Reshaping an antibody interface against a DUF306 domain protein

The target is a DUF306 domain-containing protein from Usitatibacter rugosus, possibly a single domain of it. The site combines a largely hydrophobic helical surface, strand residues and a loop bearing lysine and leucine side chains.

Target sequence: MPEPVTLAGTGWTVPGAANPGAAARLEFSTTGRVTGFTGCNMLTGSYTYDGDRLEVAAATTKRACLGAGNEAEALMLAILAGRPRAAISGNKLILTTPDGKRLELDRN

Starting antibody Fv: VH: QVQLVQSGAEVRKPGASVTVSCKTSGYTFTDYFVVWVRQAPGQGLEWMGVIDPDDGETYFAQKFKGRVTLTRDTSTSTVFMELSSLRSDDTAIYYCAREGTYDDTDYITKYLDFWGQGTLVTVSS VL: DIVMTQSPLSLPVTPGEAASISCRSSQSLPLLNSHSRLDWYLQKPGQSPQLLIYLALIRYTGVPHRFSGSGSGTEFTLKISRVEAEDVGVYYCMQSLFTSTFGQGTKVEIK

A model of the two together, with the target as the first chain:
Amino acid sequence: MPEPVTLAGTGWTVPGAANPGAAARLEFSTTGRVTGFTGCNMLTGSYTYDGDRLEVAAATTKRACLGAGNEAEALMLAILAGRPRAAISGNKLILTTPDGKRLELDRN
Amino acid sequence: QVQLVQSGAEVRKPGASVTVSCKTSGYTFTDYFVVWVRQAPGQGLEWMGVIDPDDGETYFAQKFKGRVTLTRDTSTSTVFMELSSLRSDDTAIYYCAREGTYDDTDYITKYLDFWGQGTLVTVSS
Amino acid sequence: DIVMTQSPLSLPVTPGEAASISCRSSQSLPLLNSHSRLDWYLQKPGQSPQLLIYLALIRYTGVPHRFSGSGSGTEFTLKISRVEAEDVGVYYCMQSLFTSTFGQGTKVEIK
Repeated sequence: MPEPVTLAGTGWTVPGAANPGAAARLEFSTTGRVTGFTGCNMLTGSYTYDGDRLEVAAATTKRACLGAGNEAEALMLAILAGRPRAAISGNKLILTTPDGKRLELDRN
Repeated sequence: QVQLVQSGAEVRKPGASVTVSCKTSGYTFTDYFVVWVRQAPGQGLEWMGVIDPDDGETYFAQKFKGRVTLTRDTSTSTVFMELSSLRSDDTAIYYCAREGTYDDTDYITKYLDFWGQGTLVTVSS
Repeated sequence: DIVMTQSPLSLPVTPGEAASISCRSSQSLPLLNSHSRLDWYLQKPGQSPQLLIYLALIRYTGVPHRFSGSGSGTEFTLKISRVEAEDVGVYYCMQSLFTSTFGQGTKVEIK
């Protein structure tokens, strides 16, 4: 019997950013709120996780970015909009959409 | 009255370089990205790359990396596209376009709302 | 790269007829809150392209209401409810998820 994935009360950071402030990140509250940074914009909204798919309804700030910040944001928003499955293995969270988009994050 | 006005037609031999200018007016130059798109004769549109005129940062389609250089001159509100090591299949109309990043009611957009008139570049031996 | 495939590539129409153009992407183009990173352009003969629809669904300012966009995921449609003579030209979809790519174009002409 696989252990249930628990997102509530967890925080995660995408590795590889040029500096800590540039790193994309997500925090899932125990009350169904999600907050984060896309790599370009601040993100806030709500989430549900039914044990299979993550659902996110969120808004971002409206800063324009180019290069690495834009790439990070594009991936994170596509993942969150894509109803991804979540898998936790040790200190890693892996979000995977049905069409195979994948985002790997490190536990805070 | 947003306008993007491009430099005139160019003829080059294979192996040369070409530069096309795109002079903007009617908006704050550094507030919007500028995208370059080309169209070979009788063919469709091909996205080449983008420049942020505020800081000069650029990003390119993989096909054009290493051959395309985008620069700008903020004092003249002008973007420049240089394509090097020209081949005959680079013959095309080259367009600059303004990228609209956001609208008032929506999140992030990347639509191309104003376009230059196009510049024909002909590469022939 | 995300490949965009349009159909049909050629669409002869009679004025007043409805027209429908399909665009399929090699991967989904989602954005939050049910938007998709898919835009539509028209290039009239001898002109630069002009924006019609953005985020798959939203008409750009000044675009006639006979143009509408629909679709999500990997399949998108542009519809013209009653084609007018001024609507002739080549229609392109463009995805902007990471870098941008255009479809091959659909040439609409009066038959």

H: and L: mark the antibody's heavy and light chains, each numbered sequentially, and residues without a prefix belong to the target. All structures and binding effects are model predictions, and experiments might show otherwise.

Candidate 1. Together, H:F33T and L:L32P are predicted to improve binding. In CDR-H1, phenylalanine lay against A64, C65 and L66, whereas threonine only grazes A64 and L66. In CDR-L1, leucine reached V56, A58, L77, L80 and A81, and proline keeps just L77 and A81. Reduced contact does not explain the gain, though proline may usefully stiffen the loop. Neither swap can be credited alone, and both enter the current lead.

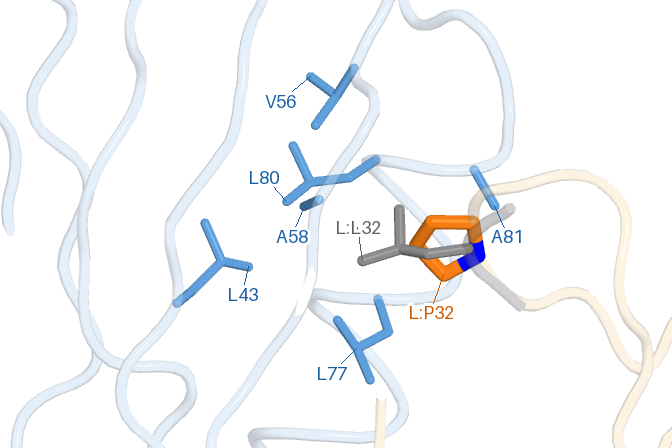
L:L32P near L43, V56, A58, L77, L80 and A81, with the old side chain gray, the new one orange and target residues blue. These views use one predicted model apiece and draw its polar contacts as dashes; the discussion ignores those that don't recur across predictions.

Candidate 2. With H:D103L and L:P30L, predicted affinity is far lower. In CDR-H3, H:L103 rests against K62 but loses the backbone hydrogen bond that aspartate made there, and removes a negative charge near the lysine. L:L30 only brushes the helical surface where proline sat against A78 and A81, while L:S28 and L:N33 lose hydrogen bonds. The pair is dropped.

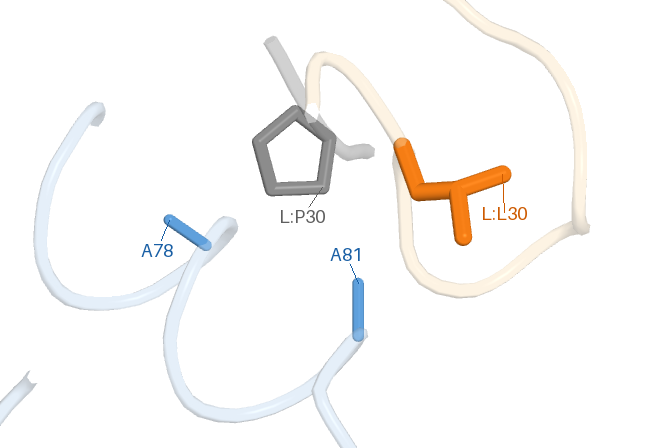
L:P30L beside A78 and A81.

Candidate 3. H:E57V is predicted to impair binding severely. This CDR-H2 position packs against L66 with either side chain, so the contacts leave the loss unexplained. A hydrophobic neighbor evidently does not guarantee that a hydrophobic swap will suit. Glutamate stays.

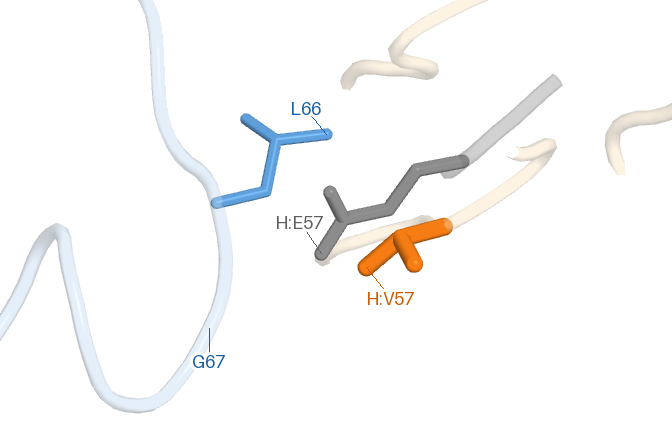
H:E57V with L66 and G67.

Candidate 4. On its own, L:P30L is predicted to be beneficial. Leucine again only skims L77, A78 and A81, and the L:S28 and L:N33 hydrogen bonds again disappear. However, L:P32 gains contact with L80, L:F98 with K101 and H:Y107 with A59, suggesting that the loops settle into a better fit. The swap joins the lead, and the comparison points to H:D103L as the liability in candidate 2.

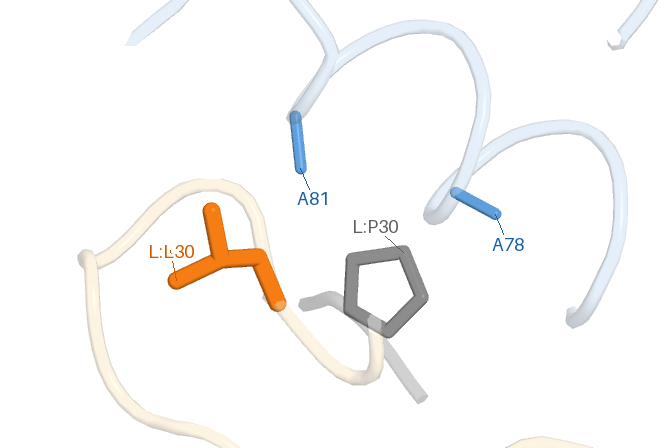
L:P30L next to A78 and A81.

Candidate 5. Predicted affinity is much lower with H:E57T, and it is set aside. Threonine preserves the contact with L66, as valine did. Both are short, branched and uncharged, so glutamate's reach, flexibility or charge may be what matters.

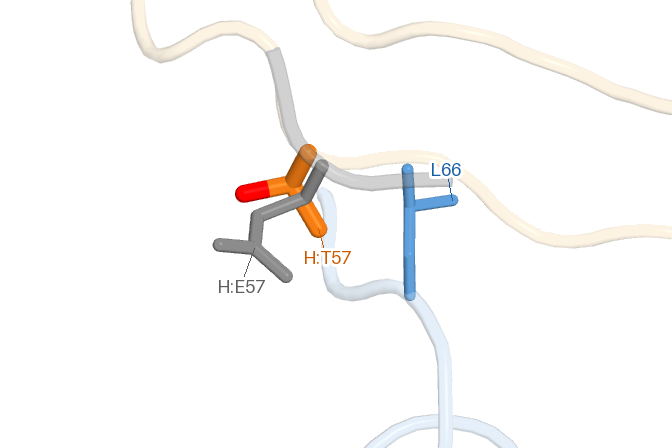
H:E57T beside L66.

Candidate 6. H:Y107F is predicted to improve binding. The CDR-H3 tyrosine hydrogen-bonded to the A58 backbone and lay against A59, T60 and L77. Phenylalanine gives up that bond but packs against all four residues, and L:P32 gains a backbone-to-backbone hydrogen bond with A58. Removing the hydroxyl plausibly suits this mostly nonpolar patch and frees A58 for another partner. This becomes the current lead.

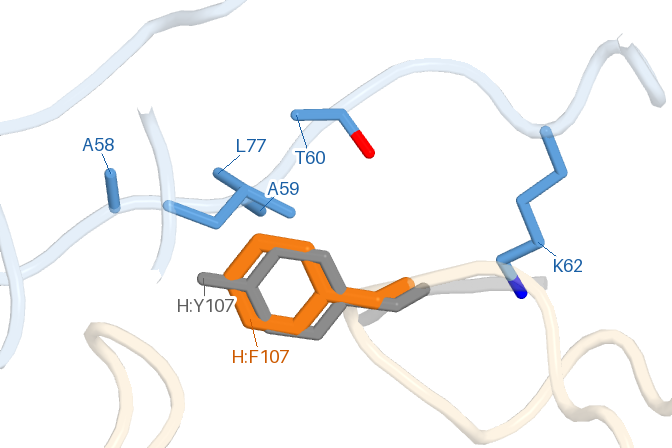
H:Y107F among A58, A59, T60, K62 and L77.

Candidate 7. L:L31S is predicted to be strongly deleterious. The CDR-L1 leucine rested on L77, and with serine there is no reliable model of the complex. A small polar side chain may fail to cover L77 or to support the loop's shape. Leucine is retained.

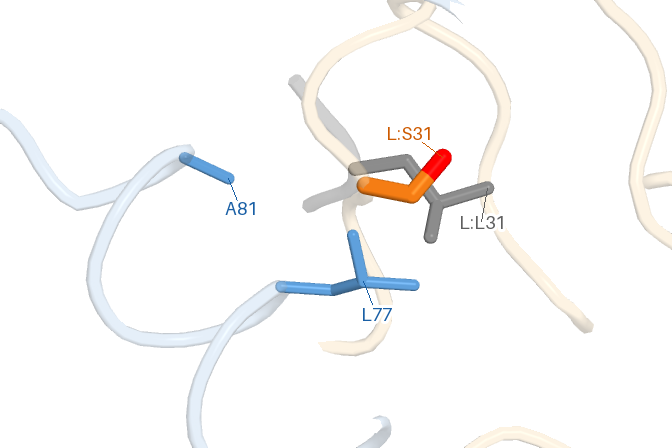
L:L31S near L77 and A81.

Candidate 8. Combining H:I51L with L:L31P is predicted to impair binding sharply. In the lead, H:I51 of CDR-H2 just grazes L66 and L:L31 meets L77, but the candidate cannot be placed with confidence. A second loss on replacing L:L31 fits a need for leucine there, although H:I51L may contribute. Neither is kept.

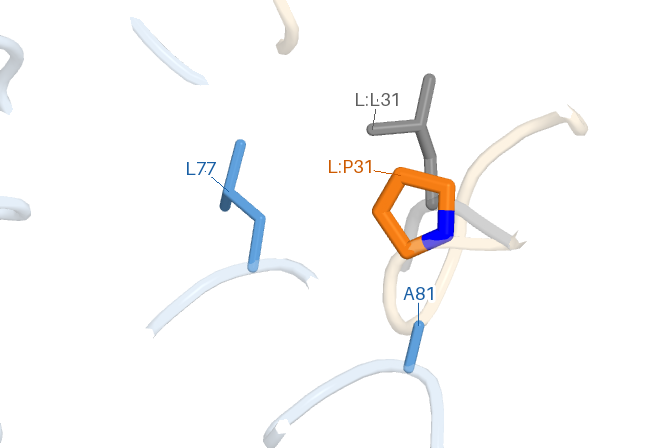
L:L31P, laid onto the earlier design's pose, with L77 and A81.

Candidate 9. For L:P32L with L:F98W, predicted affinity is far lower. Proline contacted L77, L80 and A81 and bonded to the A58 backbone, while the CDR-L3 phenylalanine touched A74, A78 and K101. No dependable pose emerges. Tryptophan may be too bulky, or the original leucine may no longer fit the altered CDR-L1. The lead is unchanged.

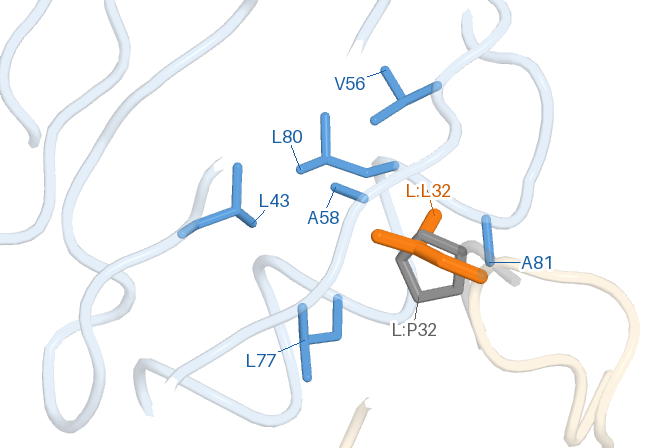
L:P32L amid L43, V56, A58, L77, L80 and A81.

Candidate 10. The CDR-H3 swaps H:Y102W and H:I108W are predicted to be highly deleterious together. H:Y102 made a backbone hydrogen bond to K62, but its replacement has no lasting target contact. H:W108 covers K62 and A64 just as isoleucine did. Two large rings may distort the loop, and new contacts from H:D52 to L66 and H:Y59 to E71 do not compensate. Both swaps are discarded.

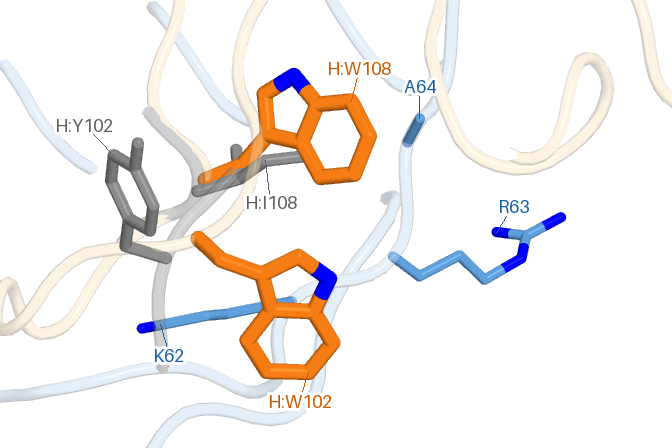
H:I108W and H:Y102W with K62, R63 and A64.

Candidate 11. H:E57Y plus L:P32G is predicted to impair binding greatly. The swaps alter the glutamate against L66 and the proline against L77, L80 and A81, leaving the binding pose uncertain. Glycine removes both packing surface and rigidity, but H:E57 has already proved sensitive, so either could be responsible. The lead stands.

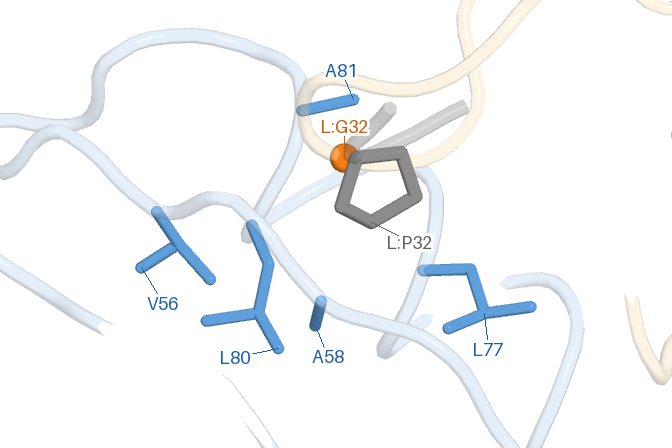
L:P32G, overlaid on the earlier design's pose, with V56, A58, L77, L80 and A81.

Candidate 12. Predicted affinity is higher with H:T101D and L:L97F. In CDR-H3, threonine had no steady contact, while aspartate brings a negative charge just within reach of K62. In CDR-L3, leucine skimmed A74 and A78, whereas phenylalanine packs against both and L77, plausibly because small alanines leave room for a ring. Hydrogen bonds form from H:T105 to K62 and L:Q27 to K101, and L:L30 settles on A81. L:L31 loses its L77 contact, hinting that its value lies partly in loop shape. Both swaps are carried forward, their separate effects unknown.

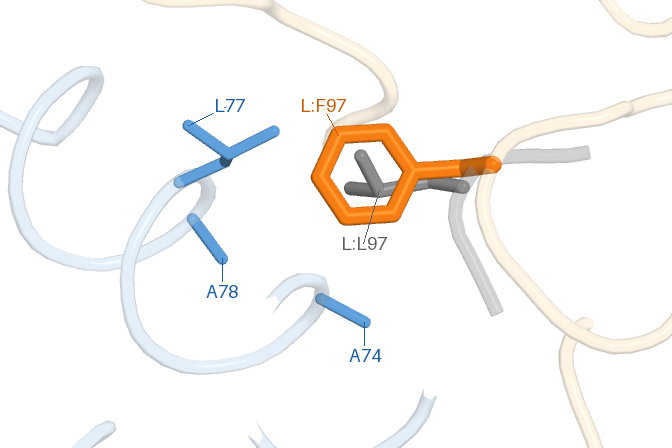
L:L97F with A74, L77 and A78.

Candidate 13. Pairing H:T33K with H:F107G is predicted to be very deleterious. Lysine packs against L66 where threonine made only glancing contact. Glycine abandons the ring's contacts with A58, A59, T60 and L77 and merely grazes K62, while the hydrogen bonds from H:T105 to K62 and H:D106 to T60 vanish. Losing the ring is the likelier cause, though it is not tested alone. Neither swap is adopted.

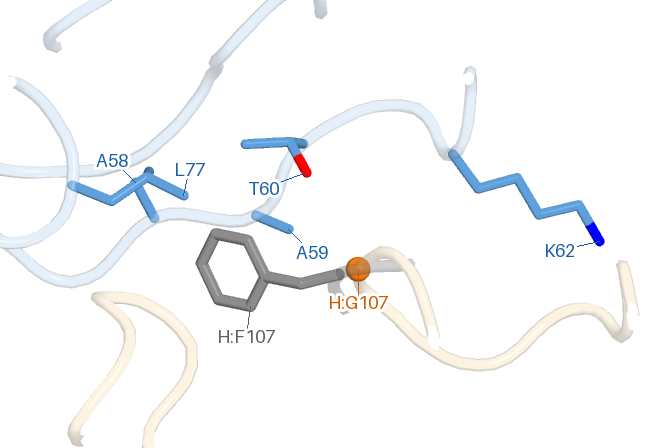
H:F107G near A58, A59, T60, K62 and L77.

Candidate 14. H:E57F is predicted to impair binding drastically. Glutamate's contact with L66 gives way to a complex that cannot be modelled reliably, so glutamate remains. An aromatic ring here is damaging by itself, which suggests that tyrosine could have sufficed to undermine candidate 11.

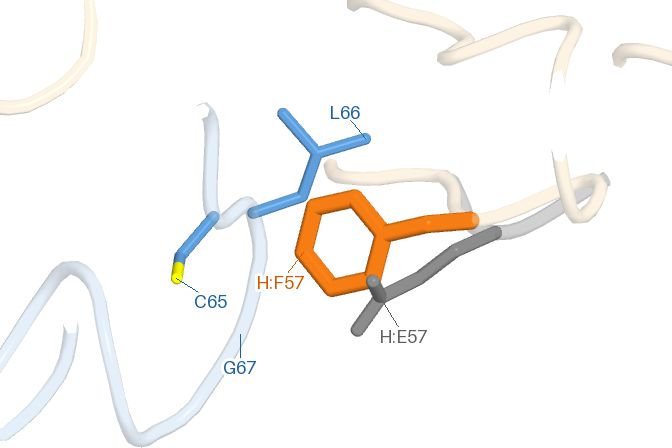
H:E57F, placed on the earlier design's pose, with C65, L66 and G67.

Candidate 15. L:R37K yields lower predicted affinity. The CDR-L1 arginine lightly touched L77, and lysine makes no consistent target contact. Since the charge is conserved, arginine's reach or broader hydrogen-bonding group may matter, although so faint a contact explains little. Arginine stays.

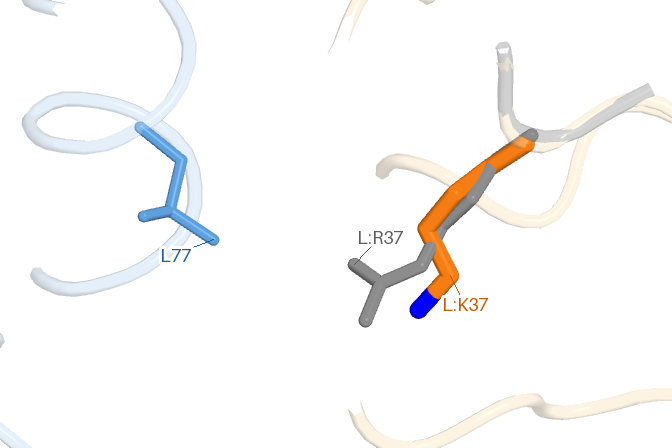
L:R37K beside L77.

The best design overall is candidate 12, carrying H:F33T, H:T101D, H:Y107F, L:P30L, L:L32P and L:L97F. Its interface is modelled with confidence, and its predicted affinity is far higher than that of the starting antibody.

Final antibody Fv: VH: QVQLVQSGAEVRKPGASVTVSCKTSGYTFTDYTVVWVRQAPGQGLEWMGVIDPDDGETYFAQKFKGRVTLTRDTSTSTVFMELSSLRSDDTAIYYCAREGDYDDTDFITKYLDFWGQGTLVTVSS VL: DIVMTQSPLSLPVTPGEAASISCRSSQSLLLPNSHSRLDWYLQKPGQSPQLLIYLALIRYTGVPHRFSGSGSGTEFTLKISRVEAEDVGVYYCMQSFFTSTFGQGTKVEIK

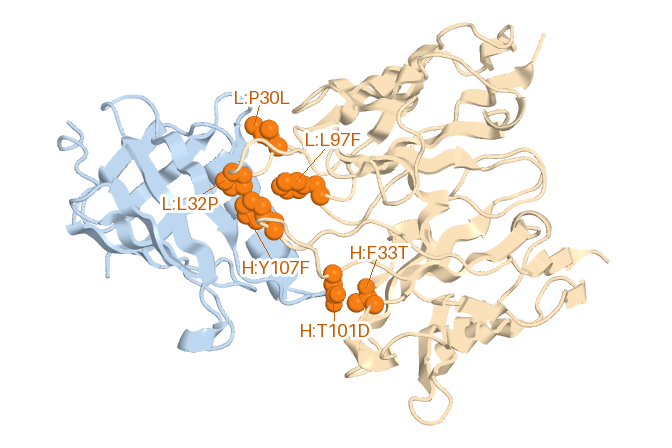
The final complex, with the target pale blue, the antibody pale orange and side chains that differ from the start as orange spheres.

The predictions favor nonpolar cover for the target's helical surface and strand: phenylalanine at H:107 across A58 to T60 and L77, and leucine at L:30 against A81. The best design also sets L:F97 and L:F98 around A74 and L:P32 over L77, L80 and A81, though these choices are never isolated. Polar partners complete the interface, with H:D103 and H:T105 hydrogen-bonding to K62, H:D106 to the T60 backbone, H:K110 to N70 and L:Q27 to K101. Around L66, which H:V50 and H:Y59 also contact, the predictions prefer glutamate at H:57 to short branched or aromatic side chains. They also favor keeping H:D103, L:L31 and L:R37. Less certainly, since these swaps came in pairs, they argue against glycine at H:107 or L:32 and against adding tryptophan at H:102, H:108 or L:98.